# Reading an antibody interface with Mediator subunit 20

The starting design was an antibody Fv that sat with its CDR-H3 against a helix near the C-terminus of Mediator of RNA polymerase II transcription subunit 20 (mdt-20) from Caenorhabditis briggsae. All structures and binding effects here came from computation, not measurement.

Target: MGVSWVFEAEQTAKSVERILEGIGAELMGQFQVDVIPYNPATPSTDYATNIVMHHSKCPQSTFSICPKTDFRVSPKAVCDRGFDLILGKLAGGLVIDNAGKIEINGNEYNIHSDWTVRVGTATQGTTVKGVVVEVEYDPTVIIVQCREMMAEFIKQVFNKYHETQPEIFKITEKPERYSTLDTMWQYLQIAAKLRKKT

Starting Fv: VH: EVQLVQSGAEVKKPGATVKISCKVSGYTFTDYIMNWVQQAPGKGLEWMGWVDPSRGETDYAEKFQGRVTITADTSTDTAYMELSSLRSEDTAVYYCARDRPWWSDWFDPWGQGTTVTVSS VL: DIQMTQSPSSLSASVGDRVTITCKASQSISSYVDWYQQKPGKAPKLLIYAASSLQSGVPSRFSGSGSGTDFTFTISSLQPEDIATYYCQQSYITPYTFGGGTKVEIK

H: and L: mark the antibody's heavy and light chains, and unprefixed residues belong to the target. Numbering is sequential along each chain.

H:W103 lay across V35, P37, I51 and the helix face bearing L188, A191 and A192, with H:W102 beside it on the P67 loop. H:D52, H:D99 and H:D105 formed salt bridges to the helix's basic residues, K193, R195 and K196. The light chain reached D97, R195 and T198.

## CDR-H2, CDR-L3 and the surrounding acids

Trial 1 combined H:E57D with L:I93E. H:E57 had paired with K197 while lying near the like-charged E8, and L:I93 had rested against T198. The modelled interaction stayed about as strong, so the starting design remained the parent. The pose shifted, but H:D57 kept both charged neighbours, and L:E93 found no lasting partner.

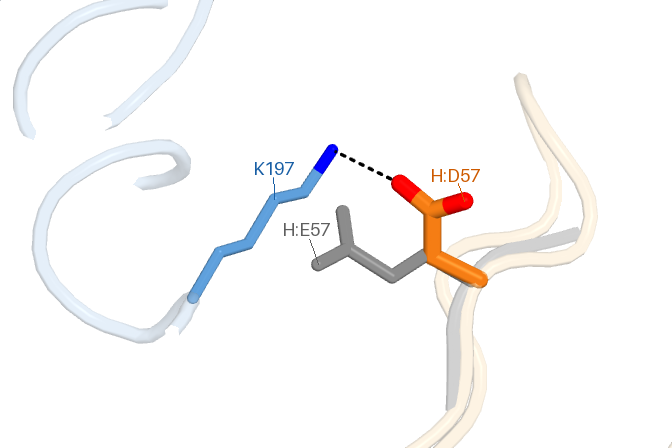
H:E57D near K197, with the old binder overlaid on the new pose, the old side chain gray, the new one orange and the target blue. The close-ups each come from a single predicted structure, whose polar contacts are dashed; the description keeps to bonds found in a majority of the models.

Trial 2 made H:S54R and L:I93D, replacing a serine that grazed T164 and K193 and the isoleucine on T198. The pair was predicted to boost binding greatly and gave the new parent. In a shifted pose, L:D93 formed a salt bridge with K129 and H:W50 engaged K196, while H:R54 only brushed T69 and E167. The new charge pair plausibly helped, though neither substitution was tested alone.

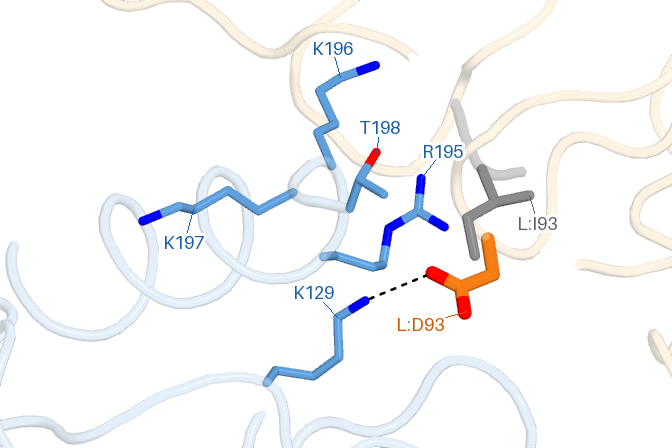
L:I93D with K129 and the stretch from R195 to T198.

In trial 3, H:D99E lengthened the acid paired with K196 by one methylene. The modelled interaction became far weaker, and the substitution was dropped. The salt bridge survived, but H:I33 lost its packing against K196 and H:W50 its hydrogen bond to that residue's backbone. The extra length probably disturbed a close fit around the lysine.

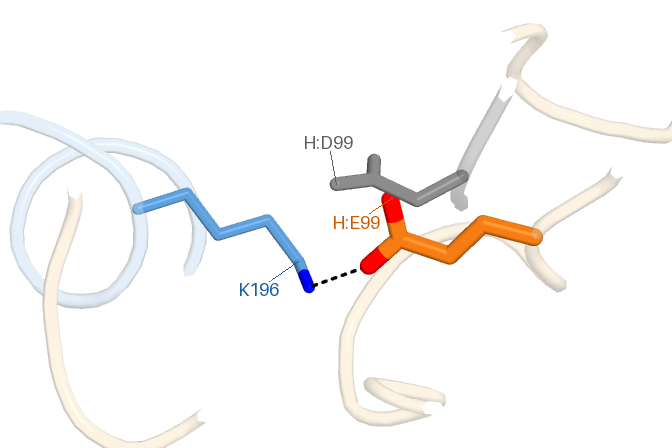
H:D99E beside K196.

Trial 4 introduced H:D52S and H:R54S. In the parent, H:D52 had no consistent contact and H:R54 only skimmed T69 and E167. Predicted binding fell sharply, leaving the parent in place. The variant could not be positioned reliably, and the sparse contacts of the old residues did not explain the loss.

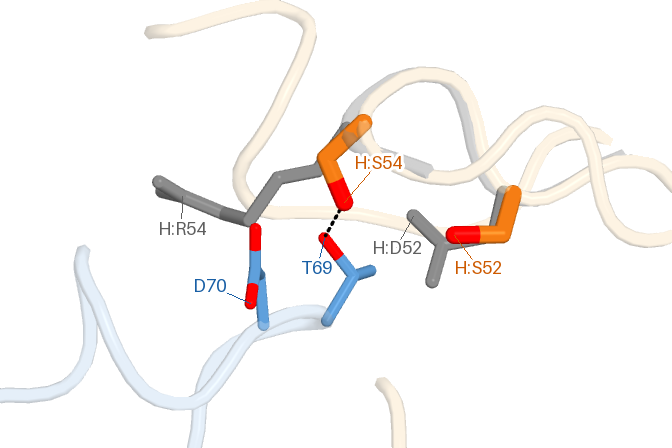
H:D52S and H:R54S near T69 and D70, with the old binder overlaid on the new pose.

Trial 5, H:D31F, put an aromatic ring in place of a CDR-H1 aspartate that lay against T69. This was predicted to diminish binding severely and was not kept. No dependable pose emerged, but a bulky nonpolar ring may have been a poor match for this polar target loop.

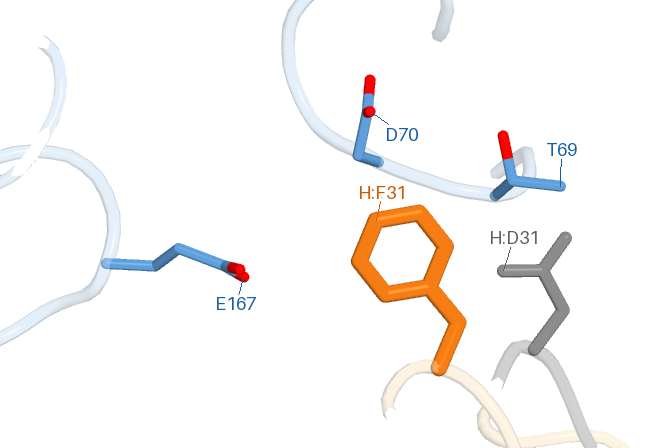
H:D31F with T69, D70 and E167.

Trial 6 paired H:R54S, at the lightly touching arginine, with L:Y92W. The tyrosine had packed against A99 and Q124 and hydrogen bonded to both. The modelled interaction got much weaker, so the parent stood. With the pose unresolved, the cause was uncertain. Tryptophan may have fitted poorly, but both variants carrying H:R54S fared badly, so the arginine may have mattered more than its contacts suggested.

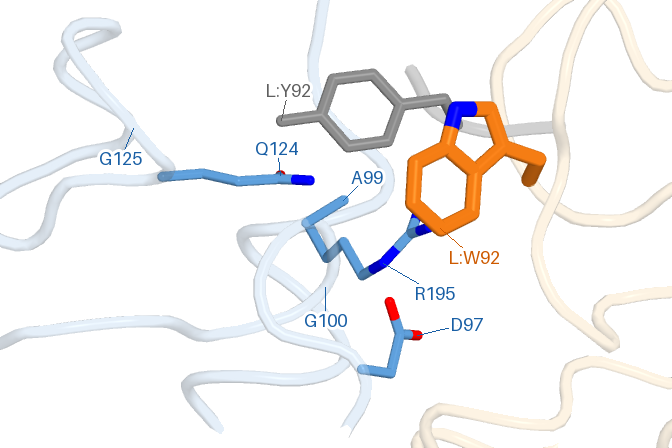
L:Y92W among D97, A99, G100 and Q124.

## The aromatic tip of CDR-H3

Trial 7 tested H:W103Y. The tryptophan had covered the largely hydrophobic patch around V35, P37, I51, L188 and A192 and hydrogen bonded to the G100 backbone. A large loss of binding was predicted, and tryptophan stayed. The variant had no well-defined placement. Tyrosine probably could neither fill the same space nor reproduce the bond from the indole NH.

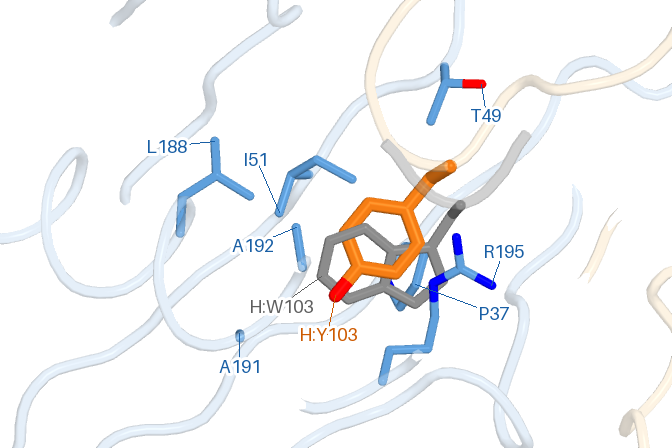
H:W103Y with P37, I51, L188, A191, A192 and R195.

Trial 8 made the same exchange next door, H:W102Y. This tryptophan had touched P67, W185, L188, Q189 and A192 and bonded to the K68 backbone. The modelled interaction grew slightly stronger, and the variant became the parent. H:Y102 kept P67, Q189 and A192, adding a hydrogen bond to Q189 and another from its backbone to T49. These polar contacts may have just outweighed the lost packing.

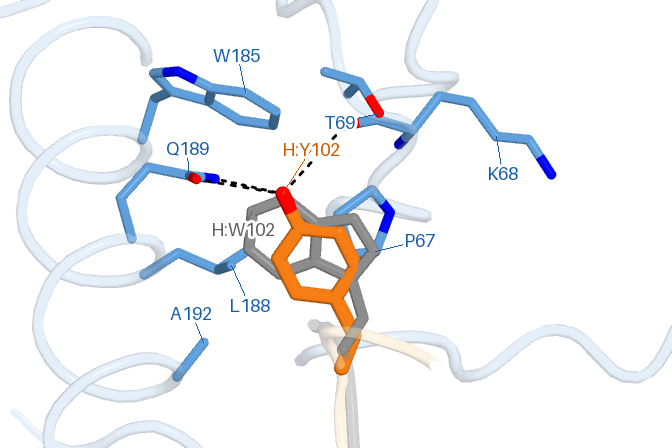
H:W102Y with P67, K68, W185, L188, Q189 and A192.

Trial 9 combined H:R55S and H:W103S. The arginine had made only glancing contact with E167 and Q189, while the tryptophan still occupied its hydrophobic patch. Together they were predicted to diminish binding greatly, and neither was retained. No trustworthy pose was found. Given trial 7, removing the indole was the likelier cause.

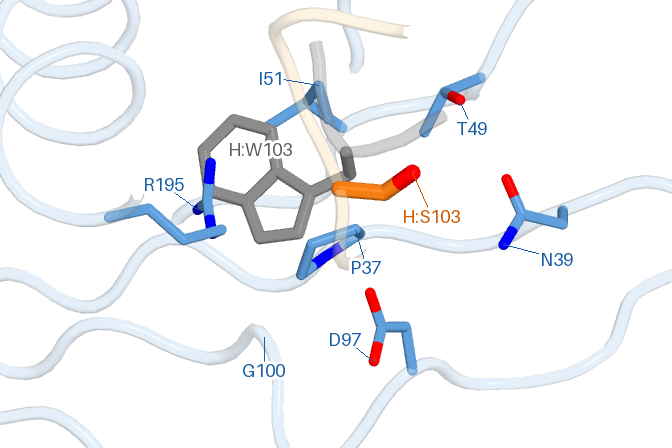
H:W103S with P37, I51, G100 and R195.

In trial 10, H:R55H changed the same arginine, and H:S104L replaced a serine that hydrogen bonded to T49. Predicted binding was essentially unchanged, and the parent was kept. H:L104 lay against Y47, H:H55 hardly reached E167 and K193, and H:D52 gained a salt bridge to K193. Losses elsewhere, including the packing of L:Y32 against G100, may have offset these gains.

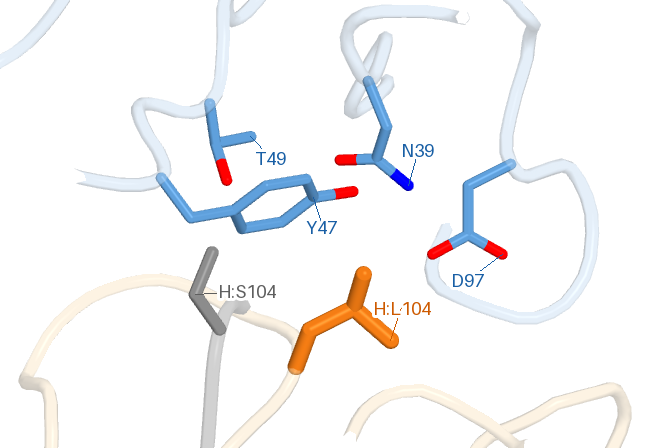
H:S104L with N39, Y47, T49 and D97.

## The heavy chain around K193 and K196

Trial 11 brought in H:I33Y and H:R55D. H:I33 had leaned on K196, and H:R55 had remained at the fringe of E167 and Q189. The modelled interaction got stronger, making this the parent. H:Y33 spanned both K193 and K196, while H:D55 and H:D52 each formed a salt bridge with K193. A lysine offers a hydrocarbon stem for a ring and a charged tip for an acid, so both substitutions could have contributed.

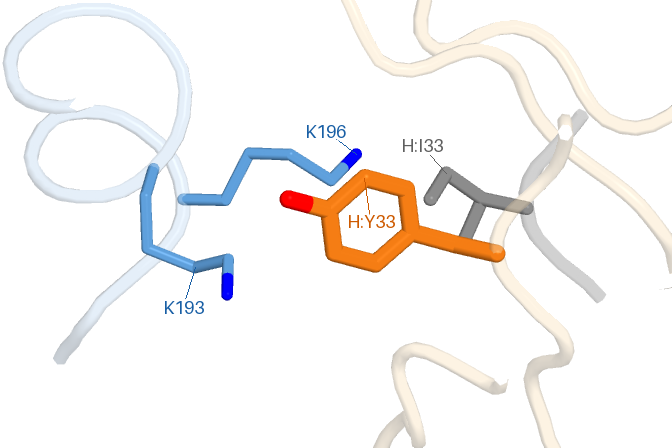
H:I33Y beside K193 and K196.

Trial 12 made H:Y33I and H:D99Y, exchanging the ring on those lysines and the acid paired with K196. Computed binding dropped steeply, and both were discarded. The pose was too uncertain to read. Since earlier parents had tolerated H:I33, losing the aspartate was the more likely cause, in line with this position's sensitivity in trial 3.

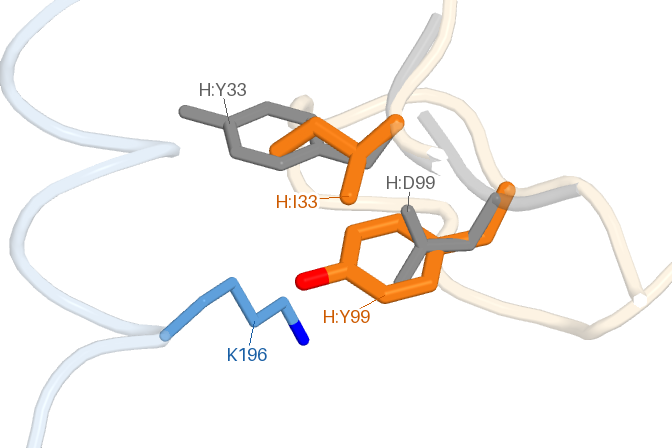
H:Y33I and H:D99Y near K196, with the old binder overlaid on the new pose.

Trial 13 changed only the aspartate at H:55, a salt bridge partner of K193, through H:D55I. It was predicted to diminish binding, so the parent held. H:I55 merely grazed T164 and K193, and neither H:Y33 nor H:D52 packed against K193 any longer. This suggested that the acid helped hold the lysine among its other partners.

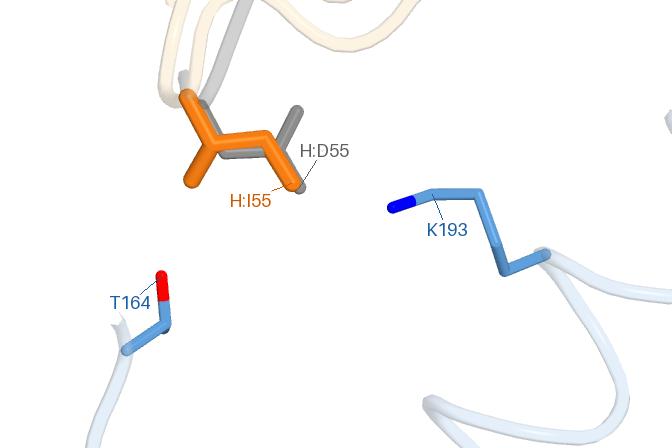
H:D55I with T164 and K193.

## The light chain at D97 and Y47

Trial 14 combined L:Y32H and L:Y49H. L:Y32 had hydrogen bonded to D97 and lain against D97 and G100, while the framework residue L:Y49 rested on Y47. The modelled interaction weakened, and the pair was not carried forward. The histidines preserved the D97 bond and the Y47 contact, but L:H32 lacked the tyrosine's packing, and H:W103 no longer packed against G100. The smaller rings may have left this edge looser, though their separate effects were unknown.

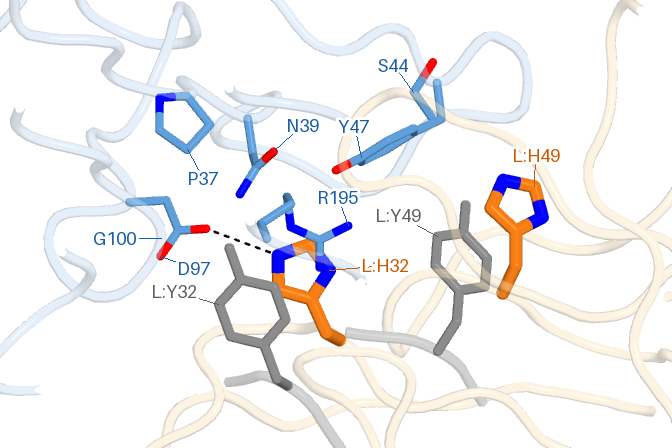
L:Y32H and L:Y49H with Y47, D97, G100 and R195.

## The whole interface

The best design was the trial 11 variant, carrying H:I33Y, H:S54R, H:R55D, H:W102Y and L:I93D. Its interface was confidently modelled, and its predicted binding was far stronger than that of the start.

Final Fv: VH: EVQLVQSGAEVKKPGATVKISCKVSGYTFTDYYMNWVQQAPGKGLEWMGWVDPRDGETDYAEKFQGRVTITADTSTDTAYMELSSLRSEDTAVYYCARDRPYWSDWFDPWGQGTTVTVSS VL: DIQMTQSPSSLSASVGDRVTITCKASQSISSYVDWYQQKPGKAPKLLIYAASSLQSGVPSRFSGSGSGTDFTFTISSLQPEDIATYYCQQSYDTPYTFGGGTKVEIK

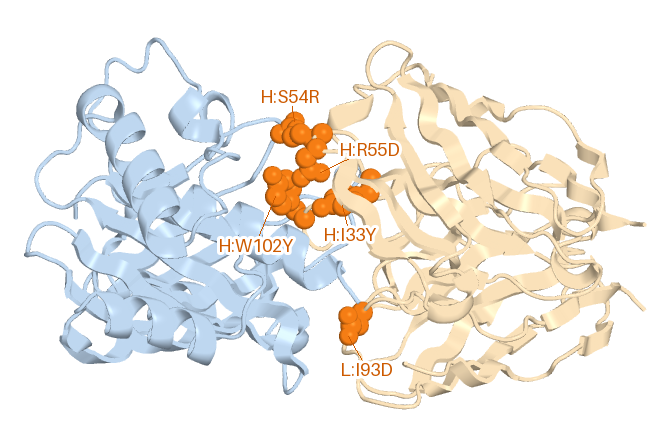
The final complex, with the target pale blue, the binder pale orange and side chains that differ from the start as orange spheres.

The predictions favored an aromatic core flanked by acids. At the centre they preferred tryptophan at H:103, on the patch around V35, P37 and I51, and narrowly preferred tyrosine at H:102, near Q189. The basic helix was best met by a short aspartate at H:99 for K196 and another at H:55 for K193. H:D105 also paired with R195 and K196 but was never varied.

Support was less direct for residues changed only in pairs: tyrosine at H:33 across the lysines, aspartates at H:52 and L:93 facing K193 and K129, arginine at H:54, and tyrosines at L:32, L:49 and L:92.

The predictions argued against shrinking H:W103, lengthening H:D99 even with its charge intact, and putting hydrophobic side chains in place of H:D31 or H:D55.